Mutations in a minibinder against UPF0102 protein ED559_09600

The target is UPF0102 protein ED559_09600 from Phycisphaerales.

Target sequence: MLRFLAKDSSVGARGERTAARWLKKQGYRVMGRNVRVGVGEADIVCLAPDKKTIVIVEVKARIALKQDGPRPERNVGCRKQQKLRSVARSVARKLDLEDRPLRIDVVGIEFIENQRKPVVRHHPSAVSG

Starting minibinder: MTERERNLRDAERFFRNFVFMAEIWLKAVEDGDADEEEVEQSREFALRALRRFRRALERFLAS

Modelled complex:
Amino acid sequence: MLRFLAKDSSVGARGERTAARWLKKQGYRVMGRNVRVGVGEADIVCLAPDKKTIVIVEVKARIALKQDGPRPERNVGCRKQQKLRSVARSVARKLDLEDRPLRIDVVGIEFIENQRKPVVRHHPSAVSG
Amino acid sequence: MTERERNLRDAERFFRNFVFMAEIWLKAVEDGDADEEEVEQSREFALRALRRFRRALERFLAS
Repeated sequence: MLRFLAKDSSVGARGERTAARWLKKQGYRVMGRNVRVGVGEADIVCLAPDKKTIVIVEVKARIALKQDGPRPERNVGCRKQQKLRSVARSVARKLDLEDRPLRIDVVGIEFIENQRKPVVRHHPSAVSG
Repeated sequence: MTERERNLRDAERFFRNFVFMAEIWLKAVEDGDADEEEVEQSREFALRALRRFRRALERFLAS
């Protein structure tokens, strides 16, 4: 017998839910969230609107008073980028889609106090290689 | 490598793909964060993977 878990209210979990919904509205097909492979985990795995490109999405989210501070998505360092490349290759292998274009995107989510809609910034191909 | 051997290796590869997709679906079912559409979409990916595996197994059995 399965039991449903309570919704995670952390900023990170909210950010991931928001990014997934936003990507669906942009025509992406979300295959899964928090997808684990041996070398790590992908926040979101999806197909791009072209129905060919496999996209791994790293989500960076924060709560802010207003939209004039540092963007949450700007701090993807070299070590994290290398980890994302390794994860993306492993995901493509497990999907049996290694012959498809592979892309690593970053999505920044800002939840602004006193605003109903978050600010979403999508950076296609933010991690190359 | 013979056709039969290739067909078996394909079936094994597609089975692993199905297991991977099924794990994603089960996580969505058990996760309080996933909505109904997300659960249904991951289920559809898992079912496609299962059909692909079944076809590969049929090719192996016929070879």

Every structure and outcome described here is computed, and none comes from a binding experiment.

The first round applies I24V/V29P to the starting design, which serves as the baseline, and the modelled interface deteriorates sharply. Binder position 24 still rests against the target's Val35, while position 29 makes no steady target contact as either residue. Proline lacks a backbone amide hydrogen and may disrupt the binder's first helix, though its effect cannot be separated from that of shortening Ile24.

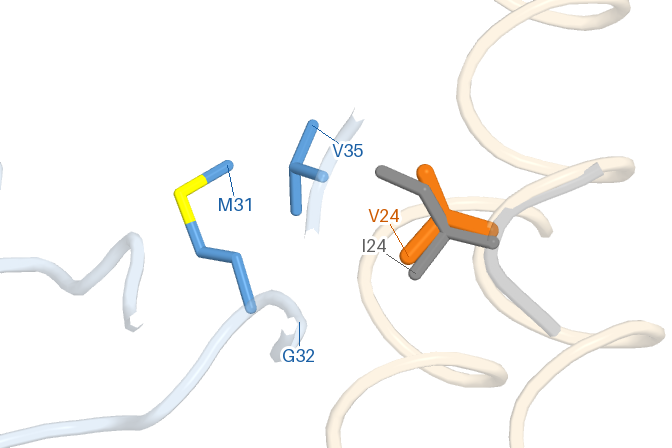
I24V near the target's Met31, Gly32 and Val35, with the old side chain in gray, the new one in orange and target residues in blue. Dashes in these pictures mark polar contacts in a single prediction; only those that persist from model to model count as bonds in the text.

E30F/G32A performs about as well as the baseline in silico and is not kept. The binder's Glu30 lay against the target's Leu2, whereas phenylalanine finds no steady partner. In the binder's loop, Ala32 now meets the target's Leu5 and Ala6. The loss and gain may offset each other.

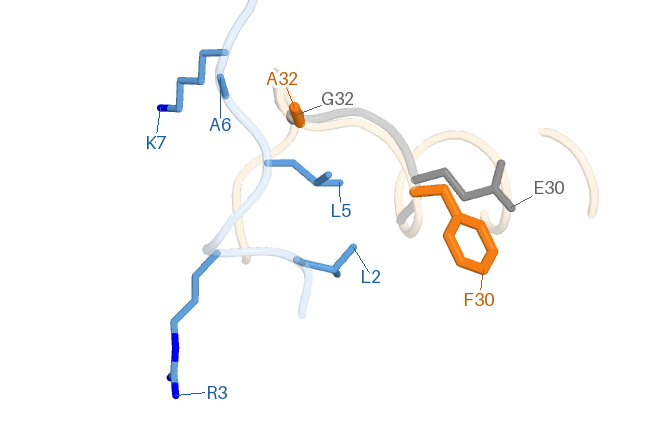
G32A and E30F with the target's Leu2, Arg3, Leu5, Ala6 and Lys7.

R13P/K27R is expected to reduce affinity. The binder's Arg13 formed a salt bridge with the target's Asp96; proline gives this up and may also distort the first helix. Binder Arg27 preserves the lysine's hydrogen bond to the backbone of target Asn34 but lies against the similarly charged target Arg36. Either mutation could be responsible.

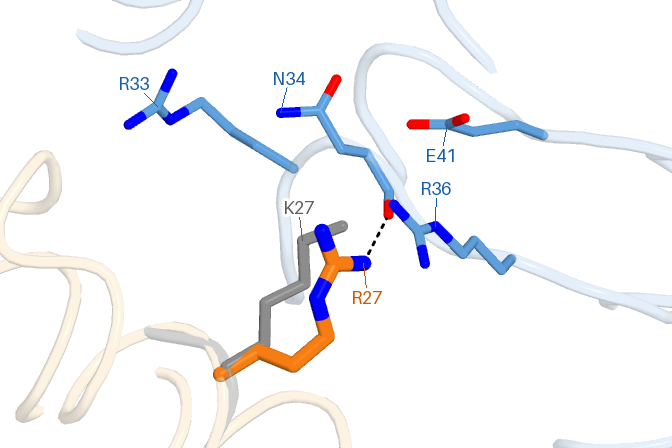
K27R with the target's Arg33, Asn34, Arg36 and Glu41.

With A34F, the modelled interface improves. Alanine in the binder's loop only grazed the target's Arg33, and phenylalanine settles against it. An aromatic ring suits arginine's long stem and flat, charged tip, which plausibly outweighs the loss of a salt bridge between binder Asp35 and target Lys24. This design becomes the baseline.

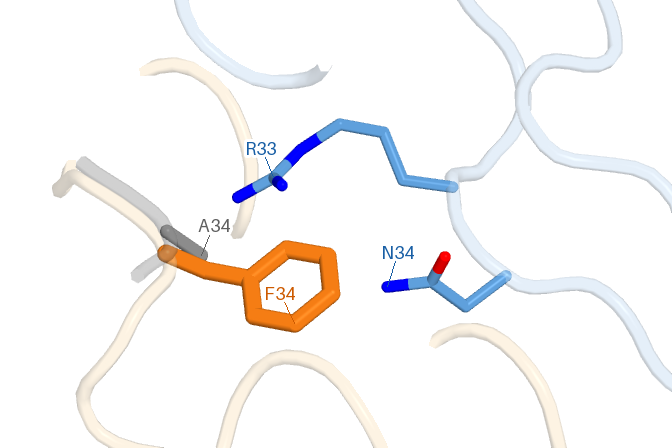
A34F beside the target's Arg33 and Asn34.

K27R/D33E underperforms in silico. The binder's Asp33 formed salt bridges with both Arg17 and Arg33 of the target, and the longer glutamate retains only the one to Arg17. At binder position 27, either basic residue lies near the target's Arg36. The shorter acid may fit the loop better, but this round does not isolate it.

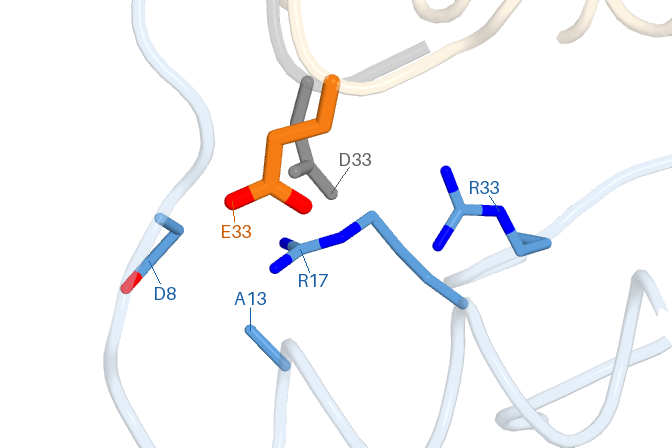
D33E among the target's Asp8, Ala13, Arg17 and Arg33.

The modelled interface deteriorates with R52H. Arg52, on the binder's second helix, formed a salt bridge with the target's Asp96. Histidine, shorter and mostly uncharged, makes no steady contact, and the binder's Phe14 also loses its packing against Asp96. A long, positive side chain appears to matter here.

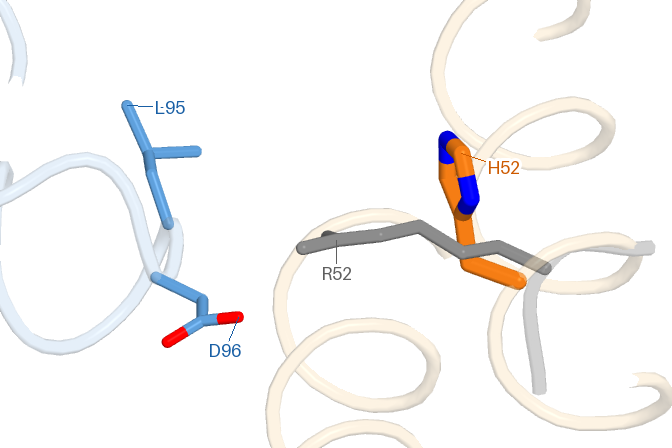
R52H near the target's Leu95 and Asp96.

Q41T is expected to enhance affinity. Glutamine on the binder's second helix only brushed a target strand, whereas threonine hydrogen-bonds to its Arg29 and fits against Arg29, Val30 and Met31. A compact side chain bearing both a hydroxyl and a methyl group seems well matched to this surface. Binder Asp35 also regains its salt bridge to target Lys24, although binder Asn17 loses its hydrogen bonds to the target backbone. Thr41 joins the baseline.

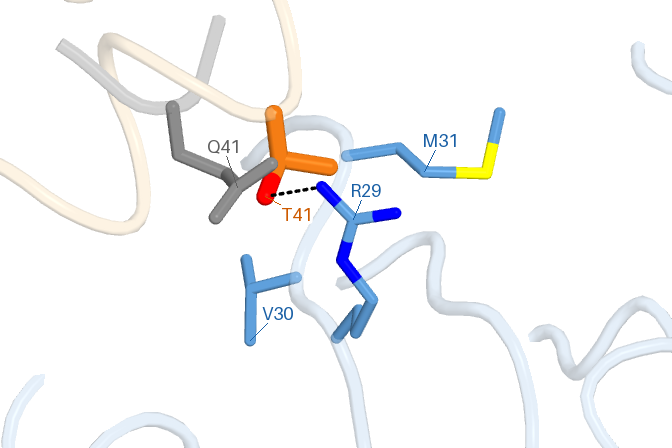
Q41T against the target's Arg29, Val30 and Met31.

R9A leaves predicted affinity essentially unchanged. Neither residue at this position in the binder's first helix makes steady contact with the target, and the baseline retains arginine.

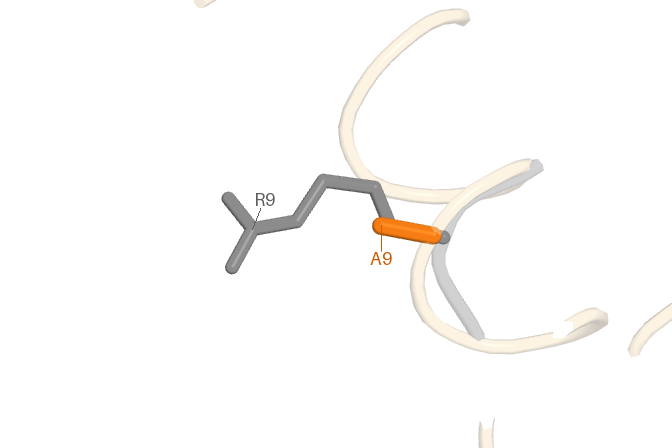
R9A, with no target residue close enough to be drawn.

In the next round, F20L/E30A underperforms the baseline in silico. The binder's Phe20 spans the target's Val35, Val37, Lys94 and Leu95, while leucine reaches only the last two. Binder position 30 makes only glancing contacts before and after. Lost hydrophobic packing on the valines is the likelier cause, though the mutations come together.

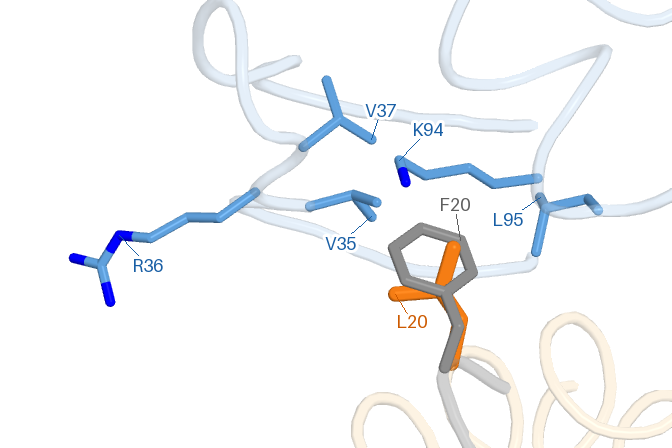
F20L with the target's Val35, Val37, Lys94 and Leu95.

A28I is expected to reduce affinity. Alanine in the binder's first helix had no steady target contact, and isoleucine merely skims the target's Met31 and Gly32. Meanwhile, binder Phe34 loses its packing on target Arg33. The added bulk may displace the nearby loop while contributing little of its own.

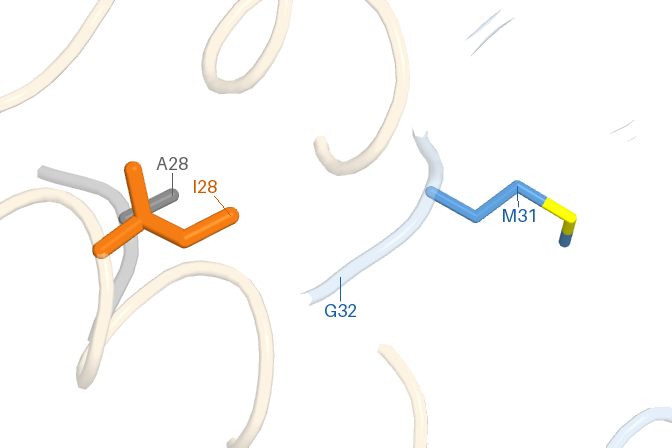
A28I near the target's Met31 and Gly32.

F20Q/R48I makes the modelled interface deteriorate. Of the four target residues covered by the binder's Phe20, polar glutamine keeps only Leu95. Binder Ile48 loses the arginine's hydrogen bonds to the backbone of target Leu95 and Asp96, though it also removes a positive charge near target Arg100. Both mutations give up contacts, so both may contribute.

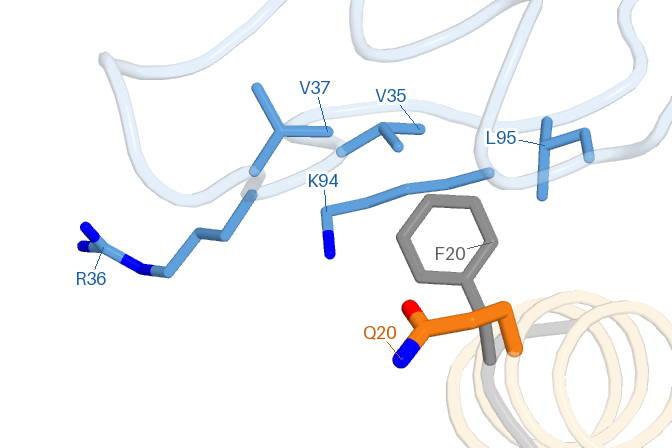
F20Q with the target's Val35, Val37, Lys94 and Leu95.

The modelled interface holds about level with E38Q, which is not adopted. The binder's Glu38 formed salt bridges with the target's Lys24 and Arg33; neutral glutamine keeps only the packing on target Val30. A new salt bridge from binder Asp31 to target Arg33 may compensate in part, but with binder Phe34 also leaving that arginine, the contacts do not fully explain the tolerance.

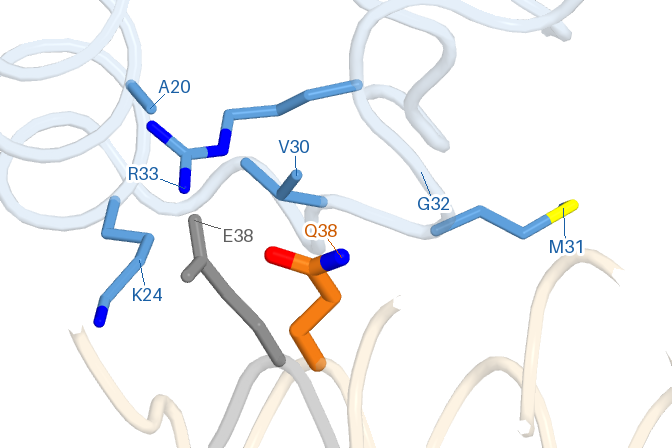
E38Q with the target's Lys24, Val30 and Arg33.

F20G is expected to reduce affinity greatly. Without a side chain, binder position 20 leaves the target's Val35, Val37 and Leu95 and scarcely reaches Lys94. As a lone mutation, it points directly to the importance of the ring's packing, although glycine may also loosen the helix.

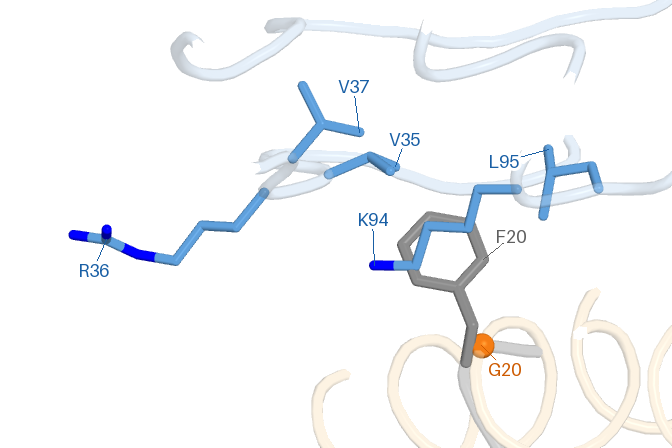
F20G with the target's Val35, Val37, Lys94 and Leu95.

N17R underperforms in silico. The binder's Asn17 lay against the target's Lys94, and arginine instead hydrogen-bonds to the backbone of target Leu95 and Asp96. However, binder Arg52 loses its salt bridge to Asp96, and binder Thr41 no longer touches target Met31. The larger cation may win its contacts at the expense of more useful ones.

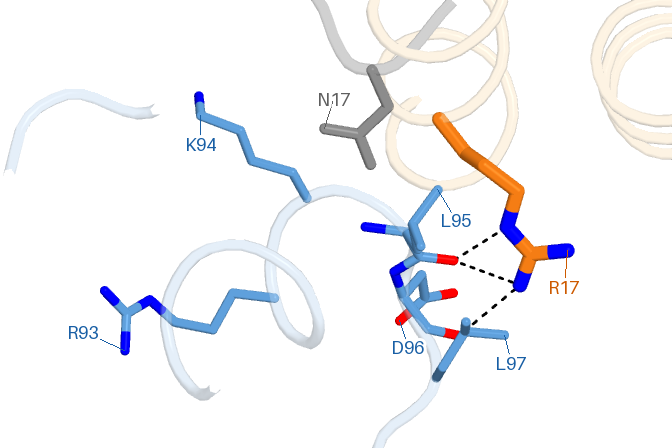
N17R beside the target's Lys94, Leu95 and Asp96.

With F20E, the modelled interface deteriorates severely. The binder's new glutamate forms a salt bridge with the target's Lys94 but abandons Val35, Val37 and Leu95. An ion pair apparently cannot replace the hydrophobic contact, and a carboxylate is costly to strip of water beside nonpolar residues.

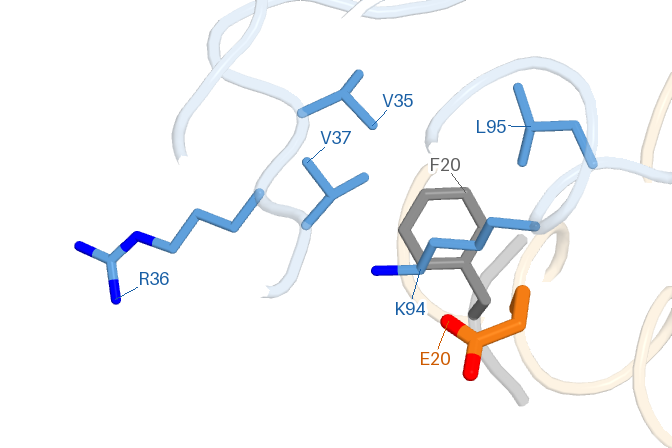
F20E with the target's Val35, Val37, Lys94 and Leu95.

F14K/R55E outperforms the baseline in silico. The binder's Phe14 made only slight contact with the target's Asp96, whereas lysine lies against it and forms a salt bridge. Binder Asn17 also recovers a hydrogen bond to the backbone of target Lys94. Binder position 55 has no steady target contact either way, so the new charge pair is the likelier explanation, though it is not tested alone. Both mutations are carried forward.

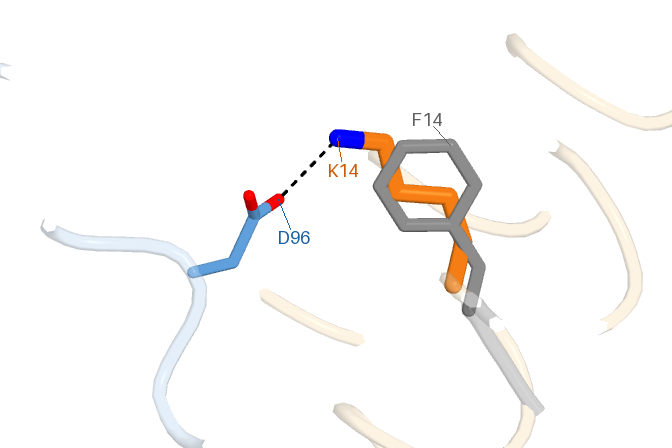
F14K beside the target's Asp96.

M21Q/K27R is expected to have little effect on affinity and is left out. Binder Gln21 maintains the methionine's contact with target Leu95 and adds a hydrogen bond to the backbone of target Lys94, while binder Asn17 loses its own. Binder Arg27 bonds to the backbone of target Asn34 alone, where lysine also reached Arg33. These exchanges seem roughly to balance.

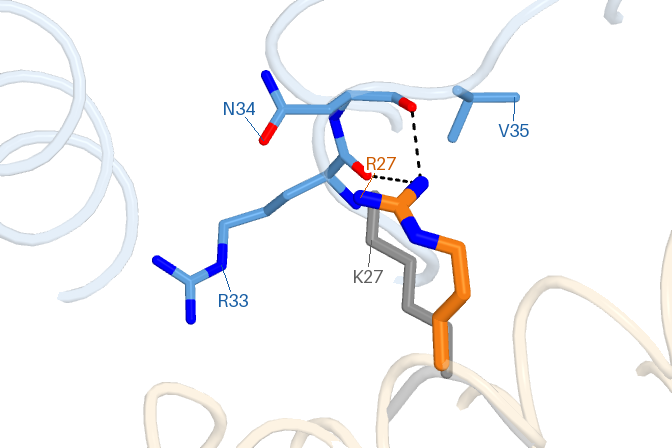
K27R with the target's Arg33, Asn34 and Val35.

The best design overall carries F14K/A34F/Q41T/R55E. It far outperforms the starting design in silico, and its interface is predicted with confidence.

Final minibinder: MTERERNLRDAERKFRNFVFMAEIWLKAVEDGDFDEEEVETSREFALRALRRFREALERFLAS

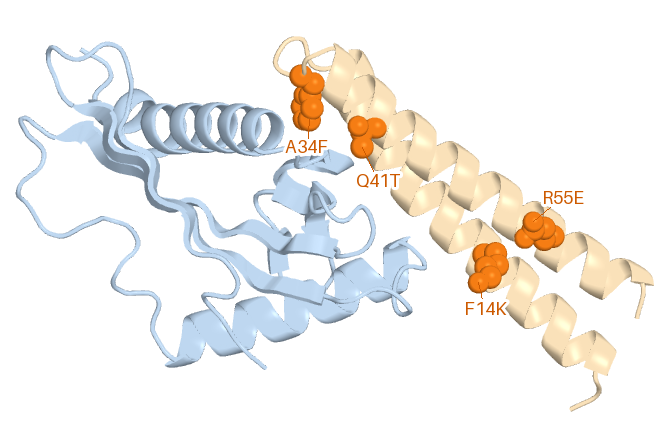
The whole final complex, with the target in pale blue, the binder in pale orange and the side chains that differ from the start as orange spheres.

The predictions favor a large hydrophobic ring at binder position 20, spanning the target's Val35, Val37, Lys94 and Leu95, with binder Met21 and Ile24 packing alongside. Every replacement of that ring loses both valines. They also favor an aromatic residue at binder position 34 against target Arg33, and a compact threonine at binder position 41 against the target strand from Arg29 to Met31.

Around these contacts, the modelled interface prefers complementary charge. The target's Asp96 pairs with binder Arg52 and Lys14, the latter supported only by a double mutation. The target's Arg17, Lys24 and Arg33 face the binder's Asp33, Asp35 and Glu38, although the charge at position 38 appears dispensable. The predictions argue against small or polar residues at binder position 20, arginine at 17, histidine at 52 and added bulk at 28, and more tentatively against lengthening Asp33 or placing proline in the first helix.